# Mutating a minibinder against YbeY

A phenylalanine sits in a proline-containing loop of endoribonuclease YbeY from Idiomarina loihiensis. That loop, nearby strands and a glutamate-rich helical stretch form the target site for an 86-residue minibinder.

Target sequence: MADLTLDYQLADGITKAPEENAVHSWVAATLDYLQENDKAVELTVRIAALEEAQQLNNEFRNKDYATNVLSFPFNSPVELPVTLLGDLVICQSVVEREAEEQQKSAIDHWTHMVIHGTLHLLGYDHIEDDEAEEMEQIERNILASLGISDPYQTADNMELNTQ

Starting binder: RRRRRRSRLARFYRAVLRYPWMLFLFLKKVYIYYKYENGGDEFTLDDLKAYLEHQGLYDDDDDDDEELEEIVEELYQEVLEYIEEQ

Predicted complex (target, then binder):
Amino acid sequence: MADLTLDYQLADGITKAPEENAVHSWVAATLDYLQENDKAVELTVRIAALEEAQQLNNEFRNKDYATNVLSFPFNSPVELPVTLLGDLVICQSVVEREAEEQQKSAIDHWTHMVIHGTLHLLGYDHIEDDEAEEMEQIERNILASLGISDPYQTADNMELNTQ
Amino acid sequence: RRRRRRSRLARFYRAVLRYPWMLFLFLKKVYIYYKYENGGDEFTLDDLKAYLEHQGLYDDDDDDDEELEEIVEELYQEVLEYIEEQ
Repeated sequence: MADLTLDYQLADGITKAPEENAVHSWVAATLDYLQENDKAVELTVRIAALEEAQQLNNEFRNKDYATNVLSFPFNSPVELPVTLLGDLVICQSVVEREAEEQQKSAIDHWTHMVIHGTLHLLGYDHIEDDEAEEMEQIERNILASLGISDPYQTADNMELNTQ
Repeated sequence: RRRRRRSRLARFYRAVLRYPWMLFLFLKKVYIYYKYENGGDEFTLDDLKAYLEHQGLYDDDDDDDEELEEIVEELYQEVLEYIEEQ
């Protein structure tokens, strides 16, 4: 099992966010699945309001809108006794809006966003199609271990659900 | 002059000035690097530049930019103050 330290932050004004122990368990499940448990692991997860998420996405990605998850990987210049993964900034209102639009429970969508961001900190990406398929399959497997249904399934299984 | 990566440090600095949580995490991470890289010896401006390069925030072309040098100096003073208070 992963030895995980989570710095969990709520920006001022955040009223709907998962509990810290839930976020901790979702990150830990991701680390355990990937067997990333040889050293203690640390990361920060910050839940941000719309303005902060939009400003950070603009500053670091040149996009003038809030995205659901921003990842800031830490690139260690030296070998450390602890793995510093980096930081996630998750926009509360975007996650809640997406859950409603996709007809998902809010908690299931939060779980997916945290796992997704953690995989980005670990170096996974979905820019190219085969990278996307690998990352999505990892996400499905971790979510399934948590009792959460496939977030990507509806496009293939149910044409009625074309969002 | 080409550009380009110099603006990453400037953008990062603007963010840390605006969001105290970013500055705090930056200082903690530099402090961890300092302890394990030097064993607690003097942390120099060149050490900070090397750290920033590893994070993709600074490169060799940035050394000639006076404005980016001023940013590095400001961050260096913050790091030295943080180290002293630990």

All structures and binding outcomes here are computed estimates, and none has been measured. Each step makes one mutation in the incumbent, the best binder so far.

## Step 1: Tyrosine in place of Arg18

Binder Arg18 forms a salt bridge with target Glu51 and a hydrogen bond to target Gln55. Does tyrosine make the association less stable?

Result: Yes, the predicted association becomes less stable. Tyrosine only grazes target Gln55, and the lost polar contacts probably explain the decline.

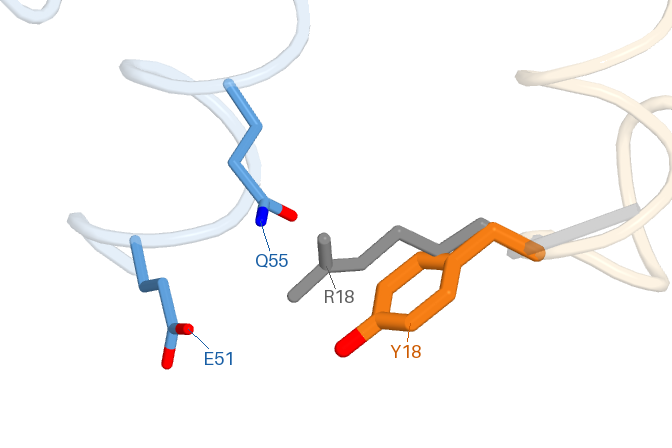
Tyrosine (orange) in place of Arg18 (gray), with target Glu51 and Gln55 (blue). These views use one predicted model apiece and draw its polar contacts as dashes; a bond that most other predictions lack is treated as absent in the text.

## Step 2: Valine in place of Tyr19

In a binder loop, Tyr19 rests against target Glu52 and Leu56 and hydrogen-bonds to target Gln55. Does valine bring stronger binding than the incumbent's?

Result: No, predicted binding weakens greatly. Valine seems too short, scarcely reaching Glu52 and Leu56. Binder Arg18 also switches its salt bridge from target Glu51 to Glu59.

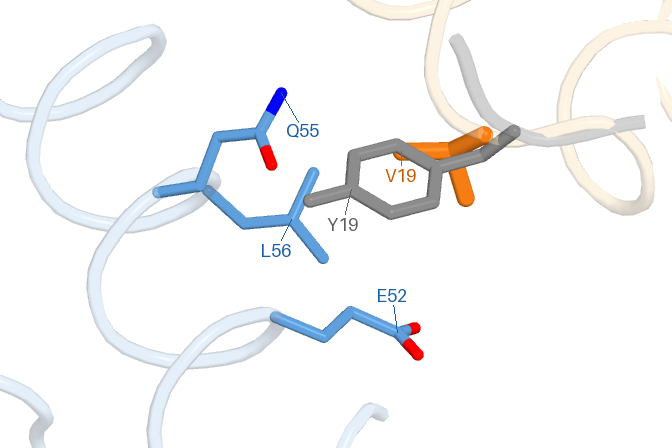
Valine in place of Tyr19, with target Glu52, Gln55 and Leu56.

## Step 3: Arginine in place of Tyr36

Tyr36, on the binder's second helix, lies against target Leu80 and Pro81. Does arginine reduce affinity?

Result: Yes, it sharply reduces predicted affinity. Arginine meets target Val78 and Leu80 and hydrogen-bonds to the Glu79 backbone, but leaves Pro81. Charge may suit this greasy patch poorly, and binder Arg14 also loses its salt bridge to target Glu59.

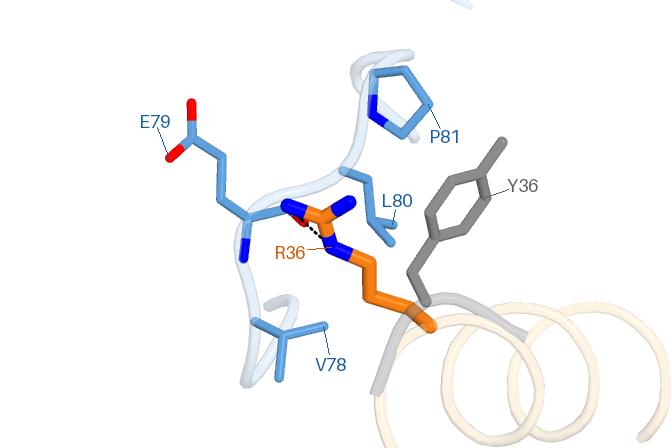
Arginine in place of Tyr36, with target Val78, Glu79, Leu80 and Pro81.

## Step 4: Isoleucine in place of Phe12

Phe12, on the binder's first helix, leans on target Phe60. Would isoleucine likely compromise the binder's hold?

Result: Yes, the modelled hold suffers badly. Isoleucine still meets Phe60, so the contacts alone offer no explanation. Pairing two aromatic rings may matter.

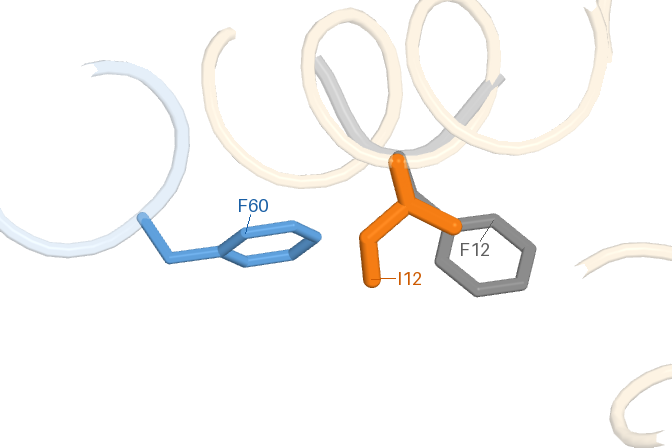
Isoleucine in place of Phe12, with target Phe60.

## Step 5: Alanine in place of Trp21

Trp21, on the binder's second helix, covers target Arg46 and Val89 and hydrogen-bonds to target Glu52. What affinity change is expected with alanine?

Result: A large predicted decrease. The binder cannot be placed reliably, so its new contacts are unknown. A methyl group presumably cannot replace the broad indole ring.

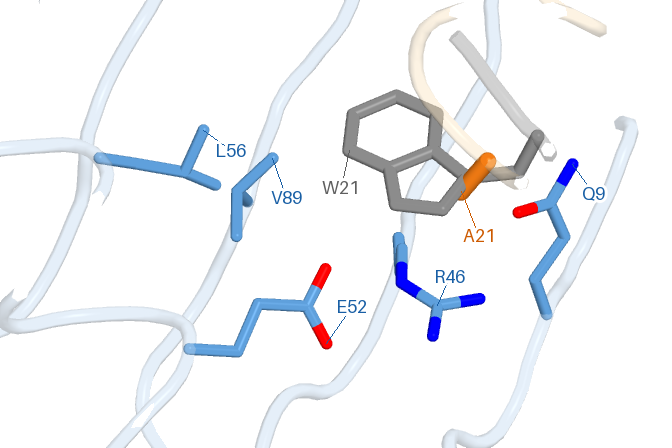
Alanine in place of Trp21, with target residues including Arg46, Glu52 and Val89.

## Step 6: Threonine in place of His54

His54, on the binder's third helix, touches target Pro77. With a budget only for variants that improve binding, does threonine qualify?

Result: It doesn't; predicted binding is about flat. Threonine also touches Pro77, suggesting that this contact needs no ring. His54 stays.

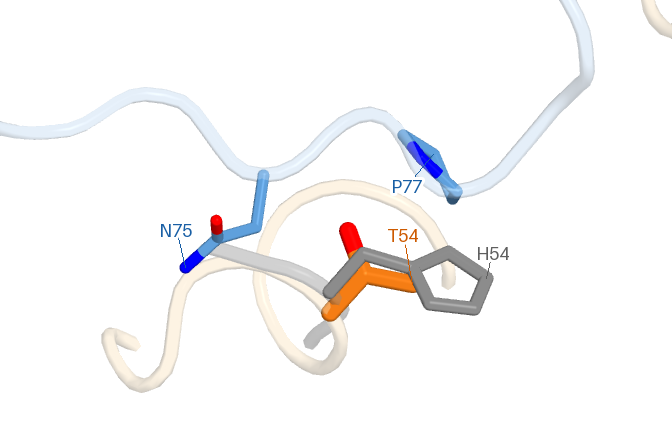
Threonine in place of His54, with target Asn75 and Pro77.

## Step 7: Alanine in place of Lys29

Lys29, on the binder's second helix, lies against target Phe74, the loop phenylalanine, and forms a salt bridge with target Asp87. Does alanine make the association less stable?

Result: Yes, the computed association becomes far less stable. Alanine keeps the Phe74 contact, which points to the missing salt bridge as the likely cause.

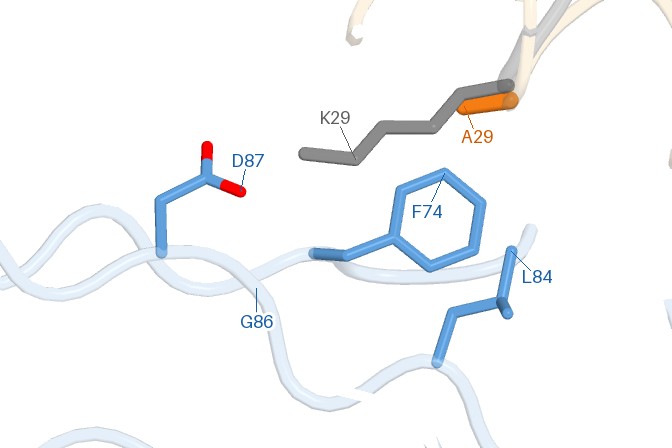
Alanine in place of Lys29, with target Phe74, Leu84, Gly86 and Asp87.

## Step 8: Isoleucine in place of Lys29

The incumbent's Lys29 still engages target Phe74 and Asp87. Does isoleucine, a larger hydrophobic residue than alanine, bring stronger binding?

Result: No, predicted binding weakens greatly, and no trustworthy bound arrangement emerges. With both uncharged replacements faring poorly, the charge pair with Asp87 looks important.

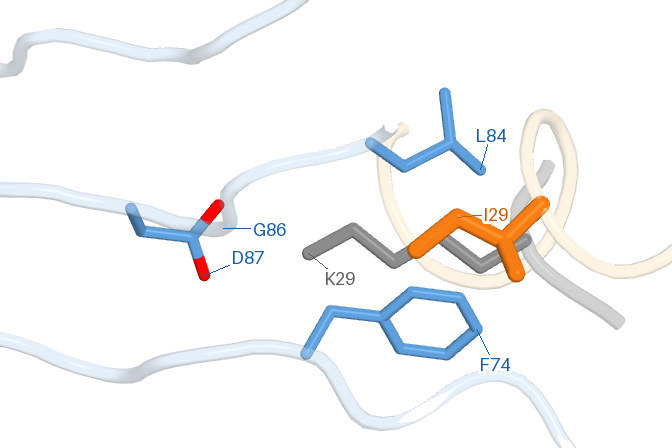
Isoleucine in place of Lys29, with target Phe74, Leu84, Gly86 and Asp87.

## Step 9: Isoleucine in place of Tyr36

Binder Tyr36 rests on target Leu80 and Pro81. Does isoleucine reduce affinity?

Result: No, it leaves predicted affinity roughly as is. Unlike arginine, isoleucine keeps both contacts, so nonpolar surface appears sufficient here. Tyr36 stays.

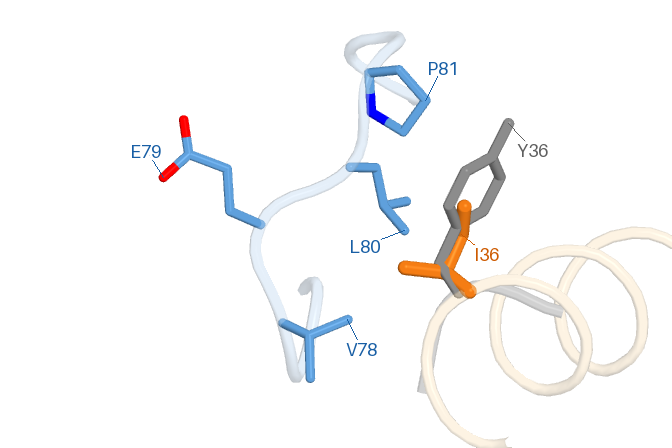
Isoleucine in place of Tyr36, with target Val78, Glu79, Leu80 and Pro81.

## Step 10: Proline in place of Ile32

Ile32, on the binder's second helix, nestles against target Leu80 and Leu84. Would proline likely compromise the hold?

Result: Yes, the modelled hold loosens. Proline keeps Leu80 but loses Leu84. Lacking a backbone amide hydrogen, it may also disturb the helix.

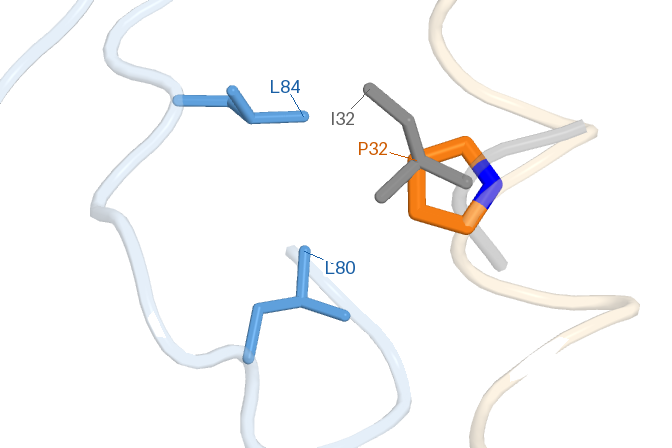
Proline in place of Ile32, with target Leu80 and Leu84.

## Step 11: Histidine in place of Arg11

Arg11, on the binder's first helix, touches target Glu59 and hydrogen-bonds to its backbone. What affinity change is expected with histidine?

Result: A predicted increase. Histidine keeps both contacts and adds a hydrogen bond to the Glu59 side chain, while binder Arg14 settles against the same glutamate. This fuller engagement plausibly explains the gain, and His11 joins the incumbent.

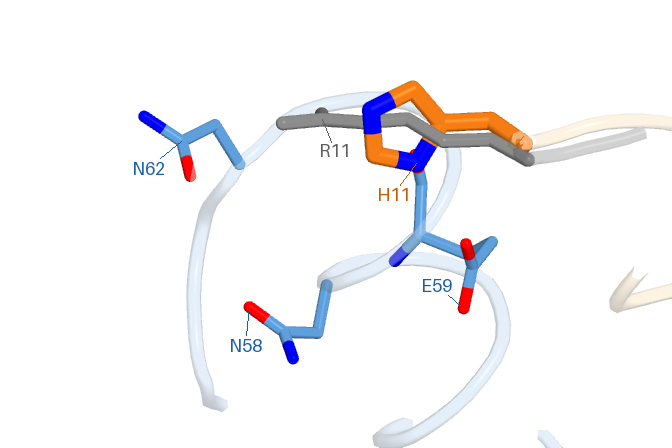
Histidine in place of Arg11, with target Asn58, Glu59 and Asn62.

## Step 12: Glutamate in place of Phe12

Binder Phe12 contacts target Phe60. If only improved binding earns a place, does glutamate qualify?

Result: It doesn't; predicted binding falls steeply. Glutamate still touches Phe60, but despite some new contacts elsewhere, binder His11 loses its hydrogen bonds to target Glu59. An acid is probably a poor partner for a ring beside another acid.

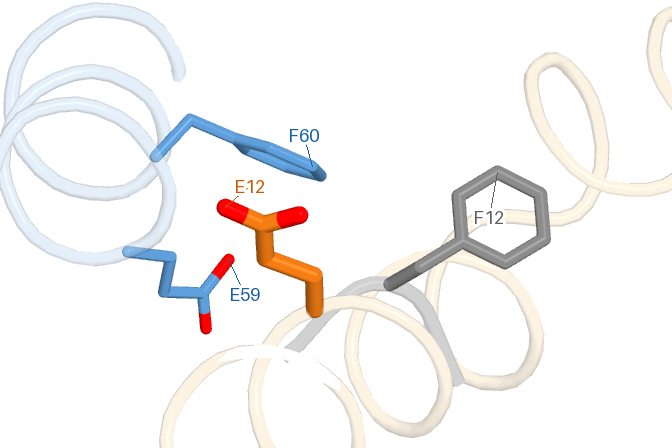
Glutamate in place of Phe12, with target Glu59 and Phe60.

## Step 13: Histidine in place of Arg4

Arg4, in a binder loop, makes no lasting target contact. Does histidine make the association less stable?

Result: No, computed stability is about the same. Histidine finds no steady partner either, probably because the position lies outside the interface. Arg4 stays.

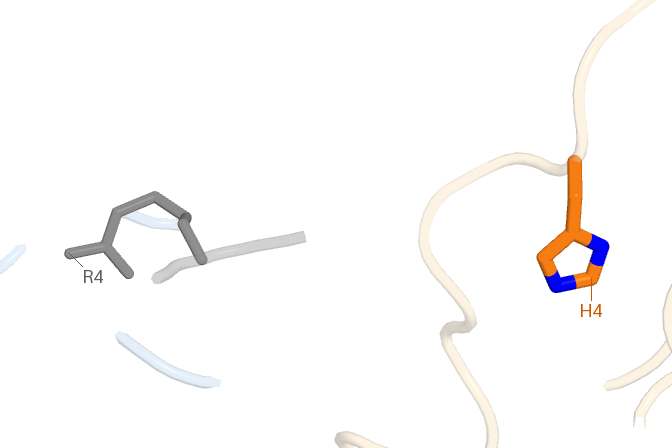
Histidine in place of Arg4, with the old binder overlaid on the new pose and no target residue near enough to draw.

## Step 14: Glutamate in place of Tyr51

Tyr51, on the binder's third helix, presses against target Phe74. Does glutamate bring stronger binding than the incumbent's?

Result: No, predicted binding weakens greatly. The binder's placement is too uncertain to assign contacts. A carboxylate presumably cannot supply the nonpolar face that Phe74 favors.

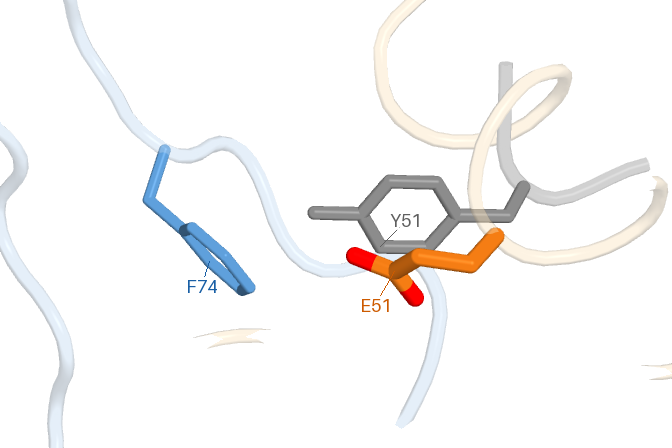
Glutamate in place of Tyr51, with target Phe74.

## Step 15: Isoleucine in place of Ala50

Ala50, on the binder's third helix, has no consistent target contact. Does isoleucine reduce affinity?

Result: No, it raises predicted affinity. Isoleucine only brushes target Pro77, but binder Tyr51 now rests on that proline too, so the benefit may be partly indirect. Ile50 joins His11 in the incumbent.

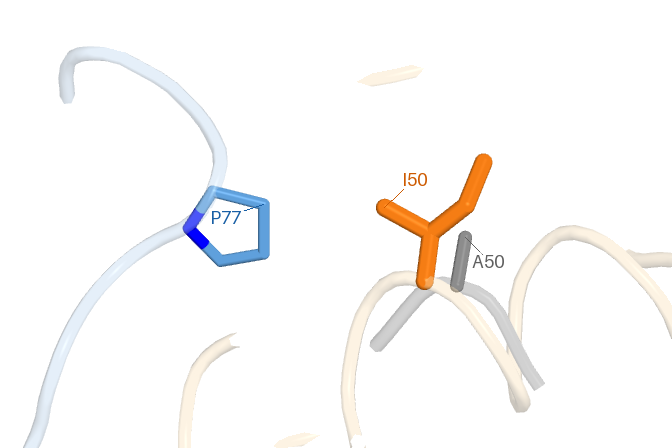
Isoleucine in place of Ala50, with target Pro77.

## Step 16: Glutamate in place of Phe12, with Ile50 present

The new incumbent's Phe12 still leans on target Phe60. Would glutamate likely compromise the hold here?

Result: Yes, the modelled hold weakens severely. The Phe60 contact persists, but target Glu59 loses its side-chain hydrogen bond with binder His11 and its salt bridge with binder Arg14. Again, the added acid seems to unsettle its neighbors.

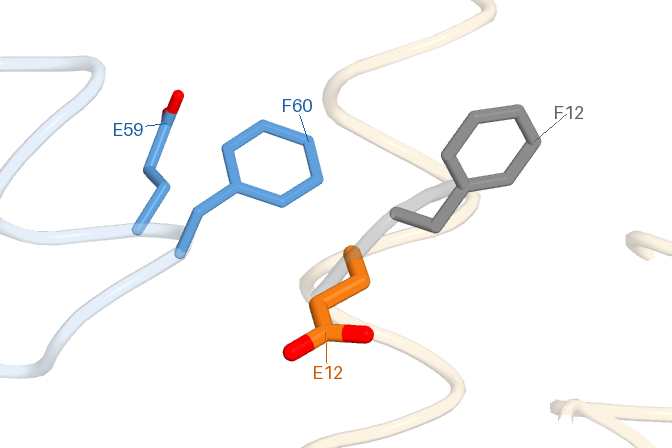
Glutamate in place of Phe12, with target Glu59 and Phe60.

## Step 17: Phenylalanine in place of Tyr51

Binder Tyr51 now touches target Phe74 and Pro77. What affinity change is expected with phenylalanine?

Result: None to speak of is predicted. Both contacts survive, and binder Ile50 sits more fully against Pro77. The hydroxyl appears dispensable, but without a gain Tyr51 stays.

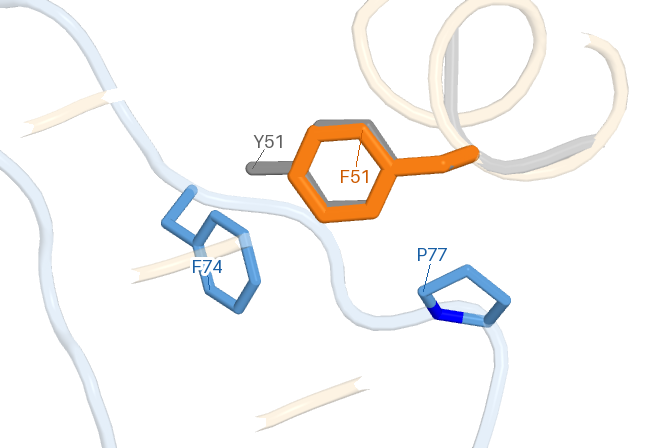
Phenylalanine in place of Tyr51, with target Phe74 and Pro77.

## Step 18: Asparagine in place of Glu37

Glu37, on the binder's second helix, touches target Val78. On a budget reserved for improved binding, does asparagine qualify?

Result: It doesn't; computed binding is essentially flat. Asparagine keeps the Val78 contact, which apparently needs no charge. Glu37 stays.

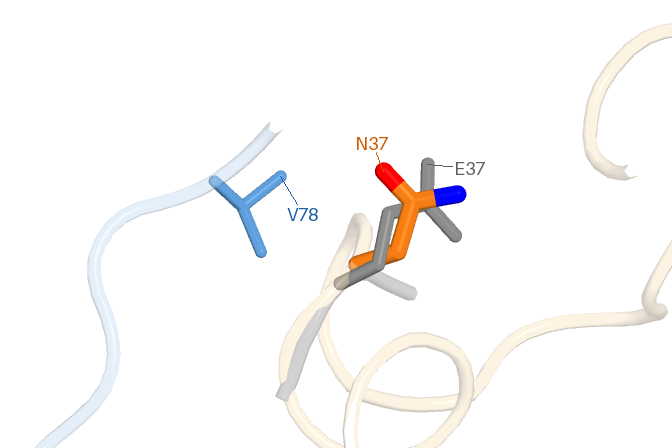
Asparagine in place of Glu37, with target Val78.

## What this target wants from a binder

The best design carries histidine in place of Arg11 and isoleucine in place of Ala50. It is predicted to bind better than the starting binder, with a confidently modelled interface.

Final binder: RRRRRRSRLAHFYRAVLRYPWMLFLFLKKVYIYYKYENGGDEFTLDDLKIYLEHQGLYDDDDDDDEELEEIVEELYQEVLEYIEEQ

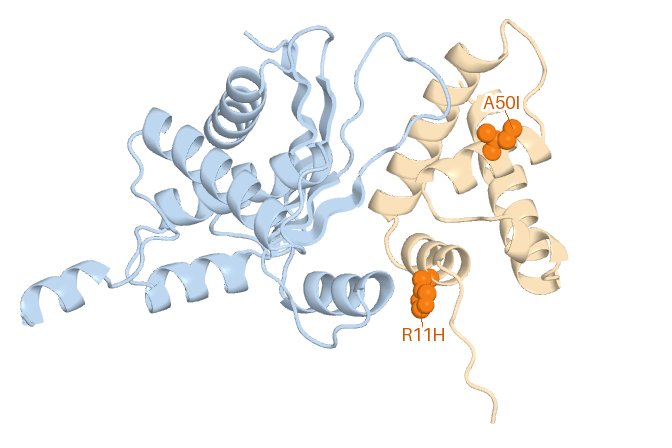
The final complex, with the target pale blue, the binder pale orange and the side chains that differ from the start as orange spheres.

Along the target's helical stretch, the predictions favor histidine at binder position 11 for target Glu59, phenylalanine at 12 for Phe60, arginine at 18 for Glu51 and Gln55, and tyrosine at 19 for Glu52, Gln55 and Leu56. Over the strands, they favor tryptophan at binder position 21 against target Arg46 and Val89, and lysine at 29 to pair with target Asp87.

At the target's loop, they favor nonpolar surface: isoleucine at binder positions 32 and 50, tyrosine or isoleucine at 36, and tyrosine or phenylalanine at 51. Binder positions 4, 37 and 54 each tolerate the one alternative tried.

The predictions argue against shrinking the binder's aromatic residues at 12, 19 and 21, removing positive charge at 18 or 29, introducing glutamate at 12 or 51 or arginine at 36, and putting proline into the helix at 32.